# A helical minibinder against a bacterial polyketide cyclase

An arginine on one of the target's helices stands out at this site, offering both a positive charge and a long side chain to lie against. Nearby are more arginines and a patch rich in leucine and proline. The target is a bacterial polyketide cyclase, and the binder is a 74-residue protein with four helices. All structures and outcomes here come from computation, and none from experiment.

Target sequence: MHFNLTIPIRRTPEEVFAFLRDKHAFPRQRGSPVLELEKITPGAVGIGTRFREVVRMLPLVRGEIFSRVTRFEPYRCLQEEFWGAGMSGWLTYTFNPHEGGTLLVQDQIIEVDGLLKLLMPLMRAVLVRRLRGRLIEIHNLLEDGWPVTV

Starting binder: MSENLTEEEREFIEFIREISAEALADAERLSEEELEMHTFLLDATDEEFIAFLESIKKGIPIEEFIAKVKAARQ

Folding the sequences together gives this model.
Amino acid sequence: MHFNLTIPIRRTPEEVFAFLRDKHAFPRQRGSPVLELEKITPGAVGIGTRFREVVRMLPLVRGEIFSRVTRFEPYRCLQEEFWGAGMSGWLTYTFNPHEGGTLLVQDQIIEVDGLLKLLMPLMRAVLVRRLRGRLIEIHNLLEDGWPVTV
Amino acid sequence: MSENLTEEEREFIEFIREISAEALADAERLSEEELEMHTFLLDATDEEFIAFLESIKKGIPIEEFIAKVKAARQ
């Protein structure tokens, strides 16, 4: 499955990049499906940095997902591969200057395996809602003035 | 019948109904398979949802489950 979603954000590409680079440091909003998010690789975020997150996949289903940074082009591109909980794929963020702010592009490839294939048509609808919700959460935190370290 | 559902089962059923309603509001983006599935899930009774959950636990694909329910309704 391939998803391409965009959202304009009234913050600079540098600020939006810094926010997403440091995702492990920001609070989870109420109702977020992300229950835990941890940077497991010590040091500064860069190529090879690994994260662990626990997500509520469905109301009764939690999954553990790992990711690794595969592209790290400051202020332009951040890409991760991910795997776990019967899913795998790539997530690419692109940060395009747009009218004094940023057009954030979220390009995601998700492959589902095993028992999740039994839910495949339903899983597309679930994932669309999740990915849109994530972009809205990012937008709201950044436009509410959440501090970042560029 | 709904009185026999756990709070977690009610939450799951409501979530799936919301997902299907949202998908149907943008039906032009749906394949015929997706349209049929979301229409079924939105109209499914609590009993049919519980049977759906049990069928998934048994490894039955959603399209096969839907076909069985439609055949039983004849």

That arginine is the target's R129. Each variant is compared with the reference, the best design so far, which begins as the starting binder. Substitutions are always in the binder.

## Helix 1 and the target's R129

Taken together, are E to W at position 8, F to Y at position 15 and I to L at position 19 beneficial, detrimental or neutral?

Prediction: Strongly detrimental. In the reference, these helix 1 residues all touch nonpolar parts of the target: E8 meets L60, F15 meets L58, P59 and V126, and I19 meets A125, V126 and the stem of R129. The variant has no reliable placement, so the responsible substitution is unknown.

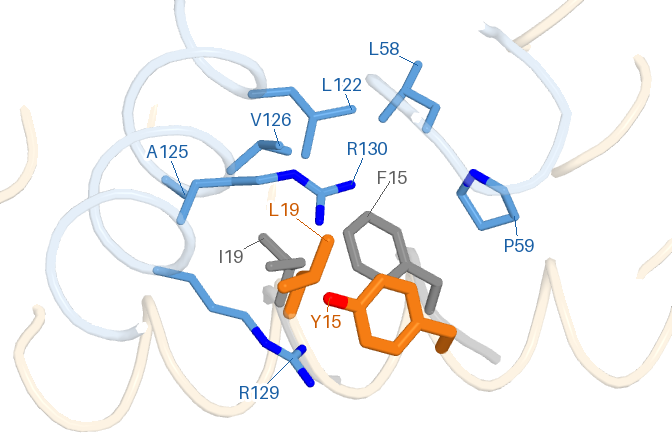
F to Y at position 15 and I to L at position 19 near the target's L58, P59, V126 and R129, with old side chains gray, new ones orange and target residues blue. In every panel, a dashed line is a polar contact in that particular model; the text counts only contacts that most of the models share.

Do F to H at position 15, E to R at position 22 and I to F at position 60 make the binder less effective?

Prediction: Yes, far less effective. The binder gives up F15's nonpolar ring and E22's salt bridge to the target's R129, while its loop residue I60 only grazed the target's L118. An arginine facing R129 may be repelled, but no dependable complex emerges to show this.

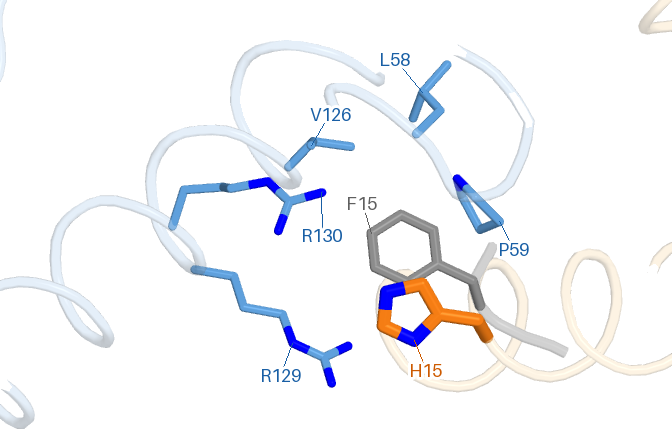
F to H at position 15, with the target's L58, P59, V126 and R130.

In what direction, if any, would E to R at position 22 and E to T at position 34 move binding?

Prediction: Steeply downward, again without a trustworthy pose. E34, on helix 2, only brushes the target's P121 and R124. The charge reversal beside R129, shared with the previous variant, is the likelier cause, though it is never tested alone.

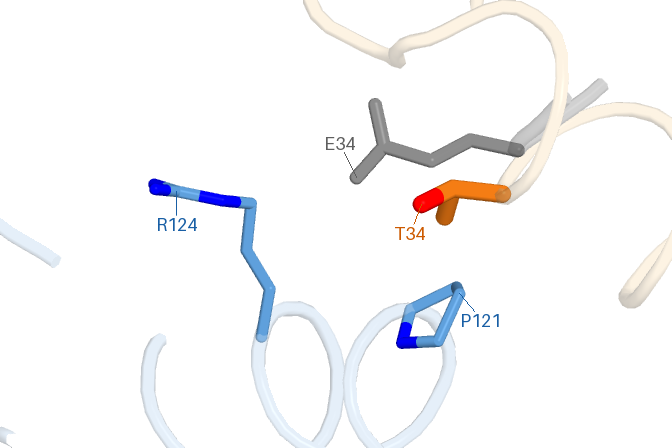
E to T at position 34, with the target's P121 and R124.

Which label fits E to D at position 18: beneficial, detrimental or neutral?

Prediction: Beneficial. The shorter acid keeps the salt bridge to the target's R129 and adds a backbone hydrogen bond to it, which suggests a closer fit of helix 1 against the arginine. This variant becomes the reference.

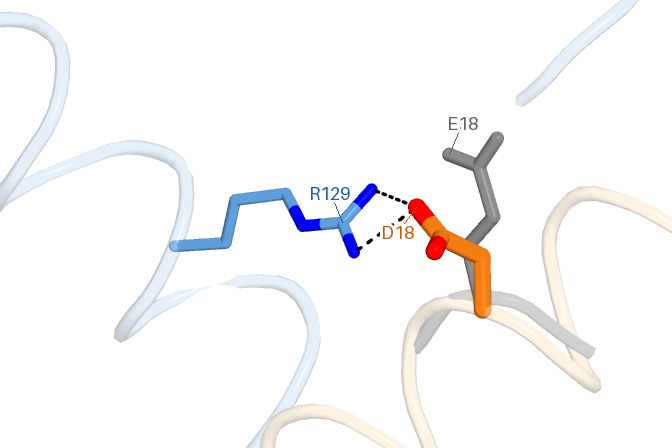
E to D at position 18, with the target's R129.

## The rim and center of the nonpolar patch

Does K to F at position 57 render the binder less effective?

Prediction: Yes, much less. K57, on helix 3, has no lasting contact with the target, yet with phenylalanine there the binder cannot be placed with confidence. The contacts do not explain this.

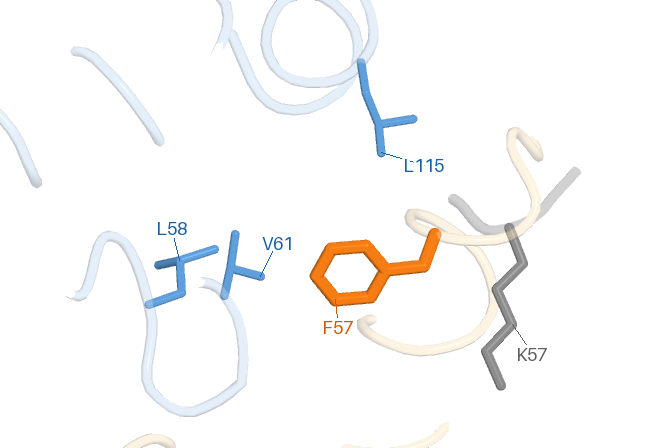
K to F at position 57, with the target's L58, V61 and L115.

Which way, if any, would F to E at position 15, A to M at position 44 and I to V at position 60 move binding?

Prediction: Upward. E15 gives up phenylalanine's contact with the target's V126, still lies against L58 and P59, and forms a salt bridge with R130. In the binder's loops, M44 stays clear of the target and V60 only grazes L118, like the residues they replace.

Elsewhere, the binder's I16, F52 and L53 gain contacts with the target's L58, L122 and L60 respectively, and D18 loses its backbone hydrogen bond. The new charge pair is a plausible source of the gain, but it is not isolated. All three substitutions join the reference.

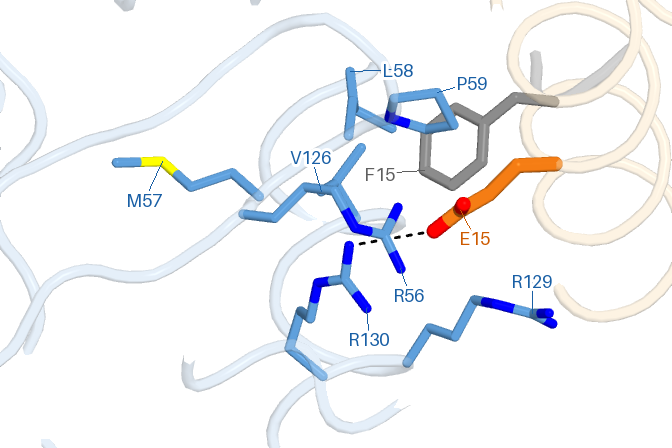
F to E at position 15, with the target's L58, P59, V126 and R130.

Is the pairing of I to V at position 19 with H to F at position 38 beneficial, detrimental or neutral?

Prediction: Beneficial. The smaller V19 retains isoleucine's contacts with the target's A125, V126 and R129. On helix 2, H38 scarcely reached L122 and A125, whereas F38 rests on A125, a nonpolar ring suiting a nonpolar surface.

The binder's E8 trades packing on the target's L60 for a hydrogen bond to its backbone and contacts with R56 and P59, while E11 and E15 leave P59. Either substitution may drive the gain, and both enter the reference.

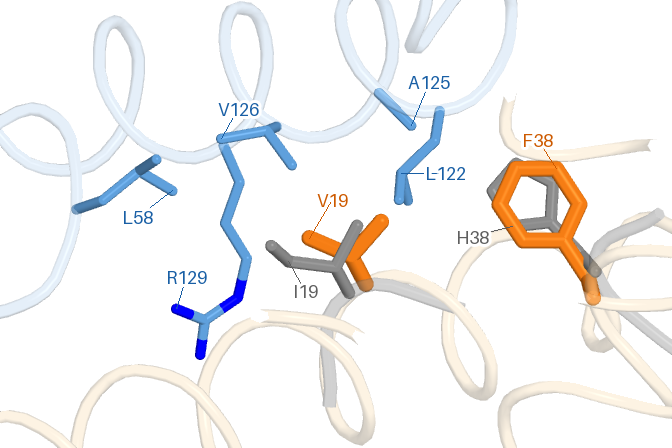
I to V at position 19 and H to F at position 38, with the target's L122, A125, V126 and R129.

## Helices 2 and 3 against the target's leucines

Do L to N at position 41 and I to E at position 56 make the binder less effective?

Prediction: Yes, by a wide margin. L41 covered the target's L122, and I56 covered L58, L115 and L119. The binder now shifts: N41 hydrogen bonds to the backbone of L118, while E56 bonds to the backbone of G114, pairs with K117 and lies near the like-charged D113. The binder's I16, F38 and F52 also lose contacts. Polar bonds apparently cannot repay the lost nonpolar packing.

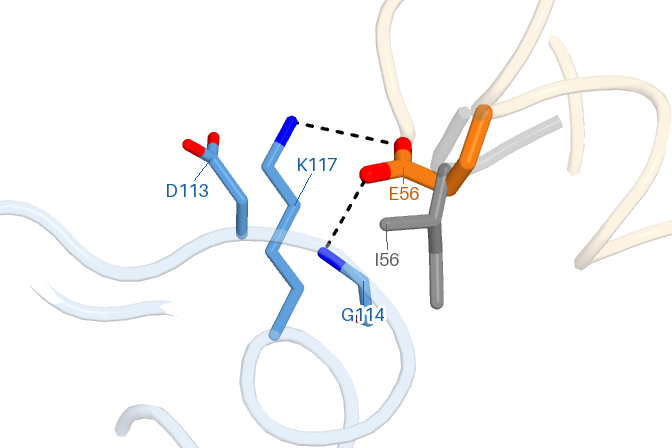
I to E at position 56, with the target's D113, G114 and K117.

In what direction, if any, would M to Y at position 37 move binding?

Prediction: Sharply downward. Tyrosine touches the target's P121 and L122 just as methionine does, but its neighbors rearrange. The binder's F38 takes up contact with P121 as E34 loses it, and I62 leaves L122. A rigid ring may fit this part of helix 2 less well than a flexible chain.

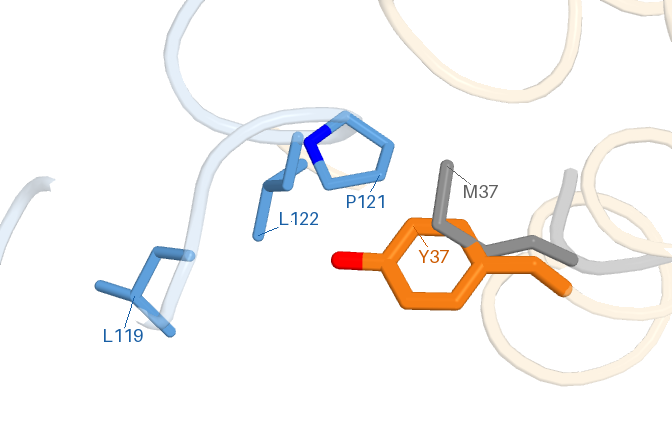
M to Y at position 37, with the target's L119, P121 and L122.

Which label suits I to V at position 56, K to Y at position 57 and G to D at position 59: beneficial, detrimental or neutral?

Prediction: Highly detrimental. V56 keeps the target's L115 and L119 but no longer reaches L58. Where the old residues made only glancing contact, Y57 touches the target's V61 and hydrogen bonds to the backbone of P59, and D59 lies on L118. The binder's E34 loses P121. The shorter side chain at 56, or a charge against leucine, may outweigh the added contacts.

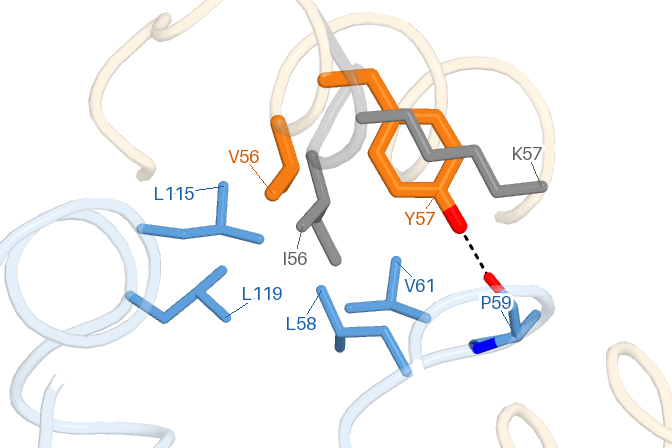
I to V at position 56 and K to Y at position 57, with the target's L58, P59, V61, L115 and L119.

Is the binder less effective with I to V at position 16, I to W at position 56 and K to V at position 57?

Prediction: Yes, far less. In the reference, I16 rests on the target's L122, I56 sits among its leucines, and K57 skims P59 and V61. Tryptophan may be too bulky at 56, but the variant yields no credible pose to check.

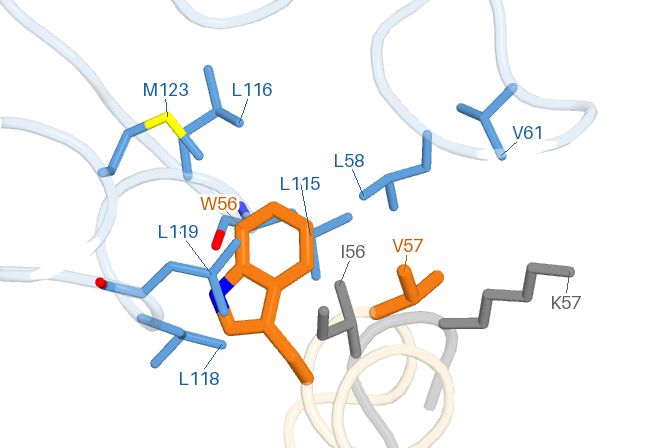
I to W at position 56 and K to V at position 57, with the target's L58, V61, L115 and L119.

Where, if anywhere, would I to F at position 16, E to D at position 33 and I to F at position 56 take binding?

Prediction: A long way down. F16 still meets the target's L122, and position 33 remains out of contact. F56 keeps L115 and L119 but exchanges L58 for L118. The binder's E8, E9 and F12 lose packing on R56, P59 and L58 respectively, despite a few gains elsewhere. The larger rings may pry helix 1 away from this stretch of the target.

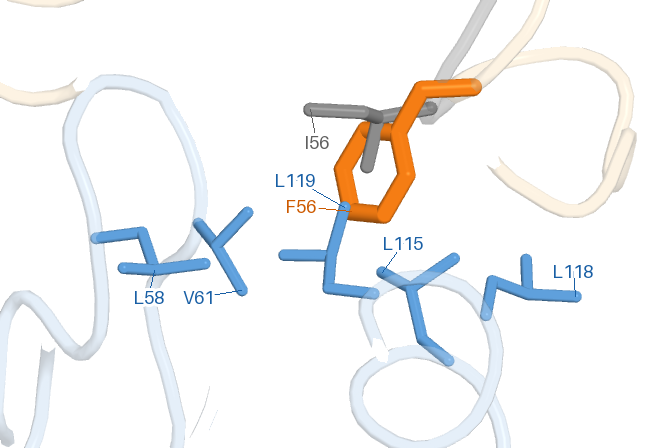
I to F at position 56, with the target's L58, L115, L118 and L119.

## Helix 1 and the loop after helix 3

Are E to D at position 15, V to I at position 19 and L to E at position 53 together beneficial, detrimental or neutral?

Prediction: Severely detrimental. The binder adopts a different pose in which none of these positions holds the target. Gone are E15's salt bridge to R130, V19's packing around V126, and L53's packing on L58 and P59. Isoleucine at 19 was compatible with earlier references, so suspicion falls more on the shortened acid or the new charge at 53.

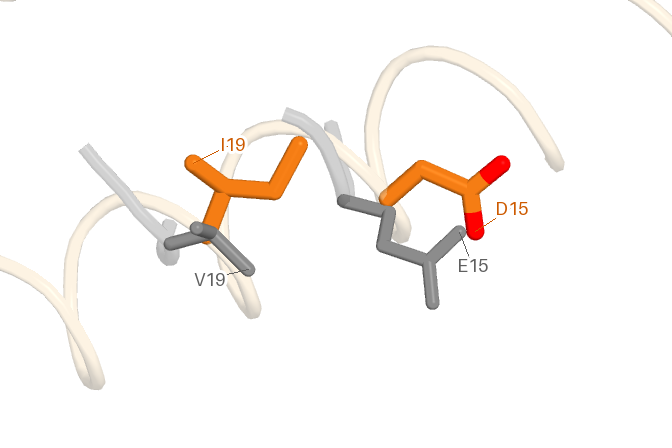
V to I at position 19 and E to D at position 15 of the binder.

Does G to I at position 59 render the binder less effective?

Prediction: Yes, greatly so, and no convincing complex forms. The binder's G59 only skirts the target's L115 and L118. Glycine permits backbone angles that isoleucine resists, so the cost may lie in the shape of the loop.

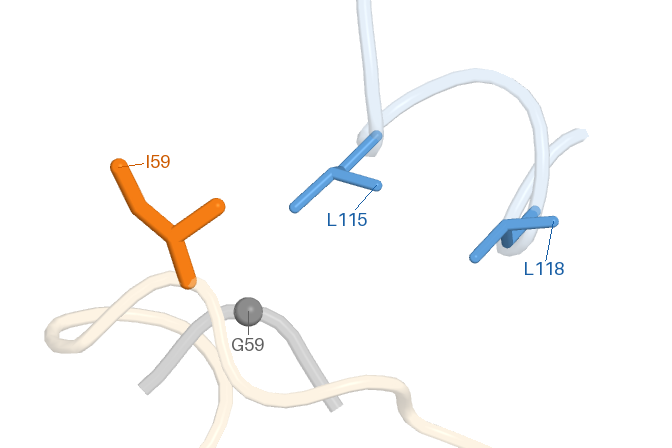
G to I at position 59, with the target's L115 and L118.

In what direction, if any, would E to D at position 7, V to R at position 19 and F to Y at position 38 move binding?

Prediction: Far downward, leaving the pose uncertain. E7 hardly touches the target's R30, but V19 and F38 both cover A125. Arginine at 19 would bring a long, positive side chain against nonpolar surface beside R129, making it the leading suspect.

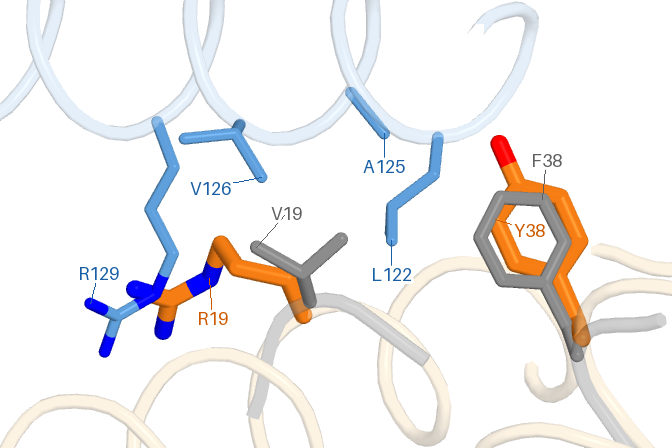
V to R at position 19 and F to Y at position 38, with the target's L122, A125, V126 and R129.

## The acidic positions of helix 1

Which label describes E to R at position 11 with F to L at position 12: beneficial, detrimental or neutral?

Prediction: Very detrimental. E11 forms a salt bridge with the target's R56, and F12 covers L58 and P59. Reversing the charge and shrinking the nonpolar side chain could each hurt, and the variant gives no reliable structure.

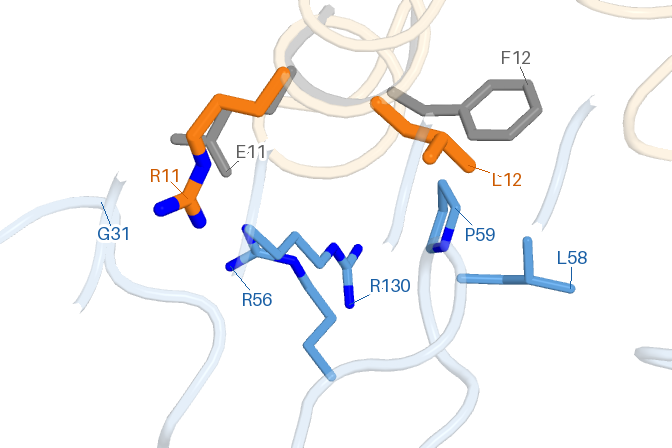
E to R at position 11 and F to L at position 12, with the target's R56, L58 and P59.

Does D to W at position 18 make the binder less effective?

Prediction: No, it is about equally effective. Tryptophan lies against the target's R129, as aspartate does, but cannot form the salt bridge. The binder's E22 switches from R129 to R132, and F38 gains L122. These contacts may offset the loss. The reference keeps D18.

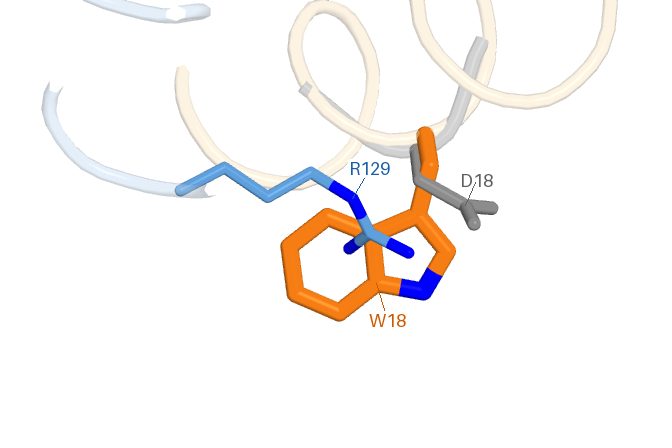
D to W at position 18, with the target's R129.

Which way, if any, would E to Q at position 7 move binding?

Prediction: Neither way; it stays roughly put. E7 only brushes the target's R30, and Q7 makes no lasting contact, so this charge seems to matter little. The reference keeps E7.

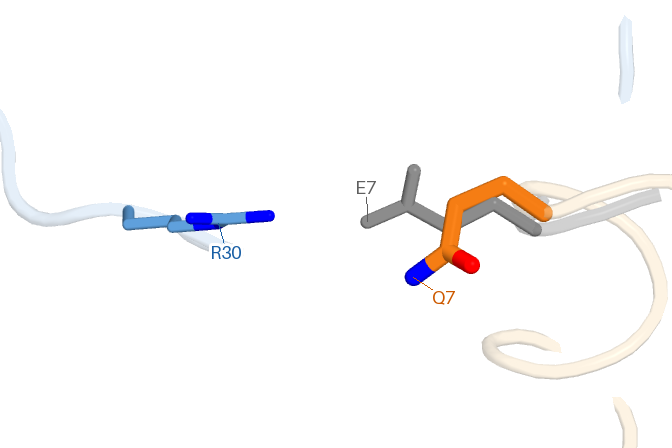
E to Q at position 7, with the target's R30.

## The whole interface

The best design carries E to D at position 18, F to E at position 15, A to M at position 44, I to V at position 60, I to V at position 19 and H to F at position 38. It is predicted to bind far better than the starting binder, with a confidently modelled interface.

Final binder: MSENLTEEEREFIEEIRDVSAEALADAERLSEEELEMFTFLLDMTDEEFIAFLESIKKGVPIEEFIAKVKAARQ

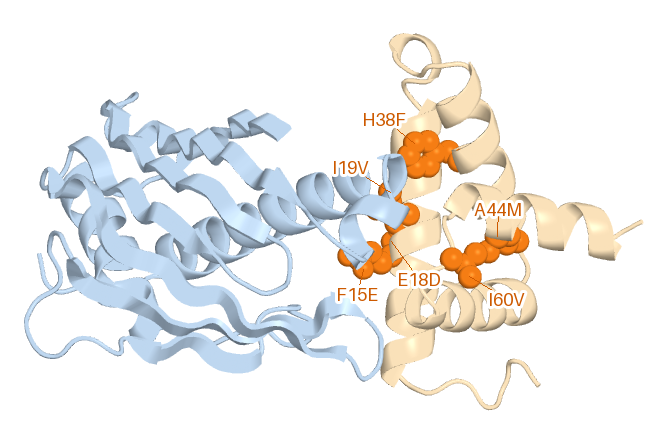
The final complex, with the target pale blue, the binder pale orange and side chains that differ from the start as orange spheres.

The predictions favor an acidic helix 1 facing the target's arginines: E8 with R62, E11 with R56, E15 with R130, and D18 and E22 with R129. Position 18 also accepts tryptophan, and position 7 can do without its charge.

They also favor closely fitted nonpolar side chains. The binder's F12 and L53 cover the target's L58 and P59, while I56 spans L58, L115 and L119. I16, M37, L41, F52 and I62 gather around L122, with I62 also bonding backbone to backbone with L118. V19 and F38 cover A125.

The clearest things to avoid, each predicted to be costly alone, are tyrosine at 37, phenylalanine at 57 and isoleucine in place of the loop glycine at 59. Evidence from combined substitutions also argues against arginine at 11, 19 or 22, polar residues at 41 or 53, and replacing the isoleucine at 56.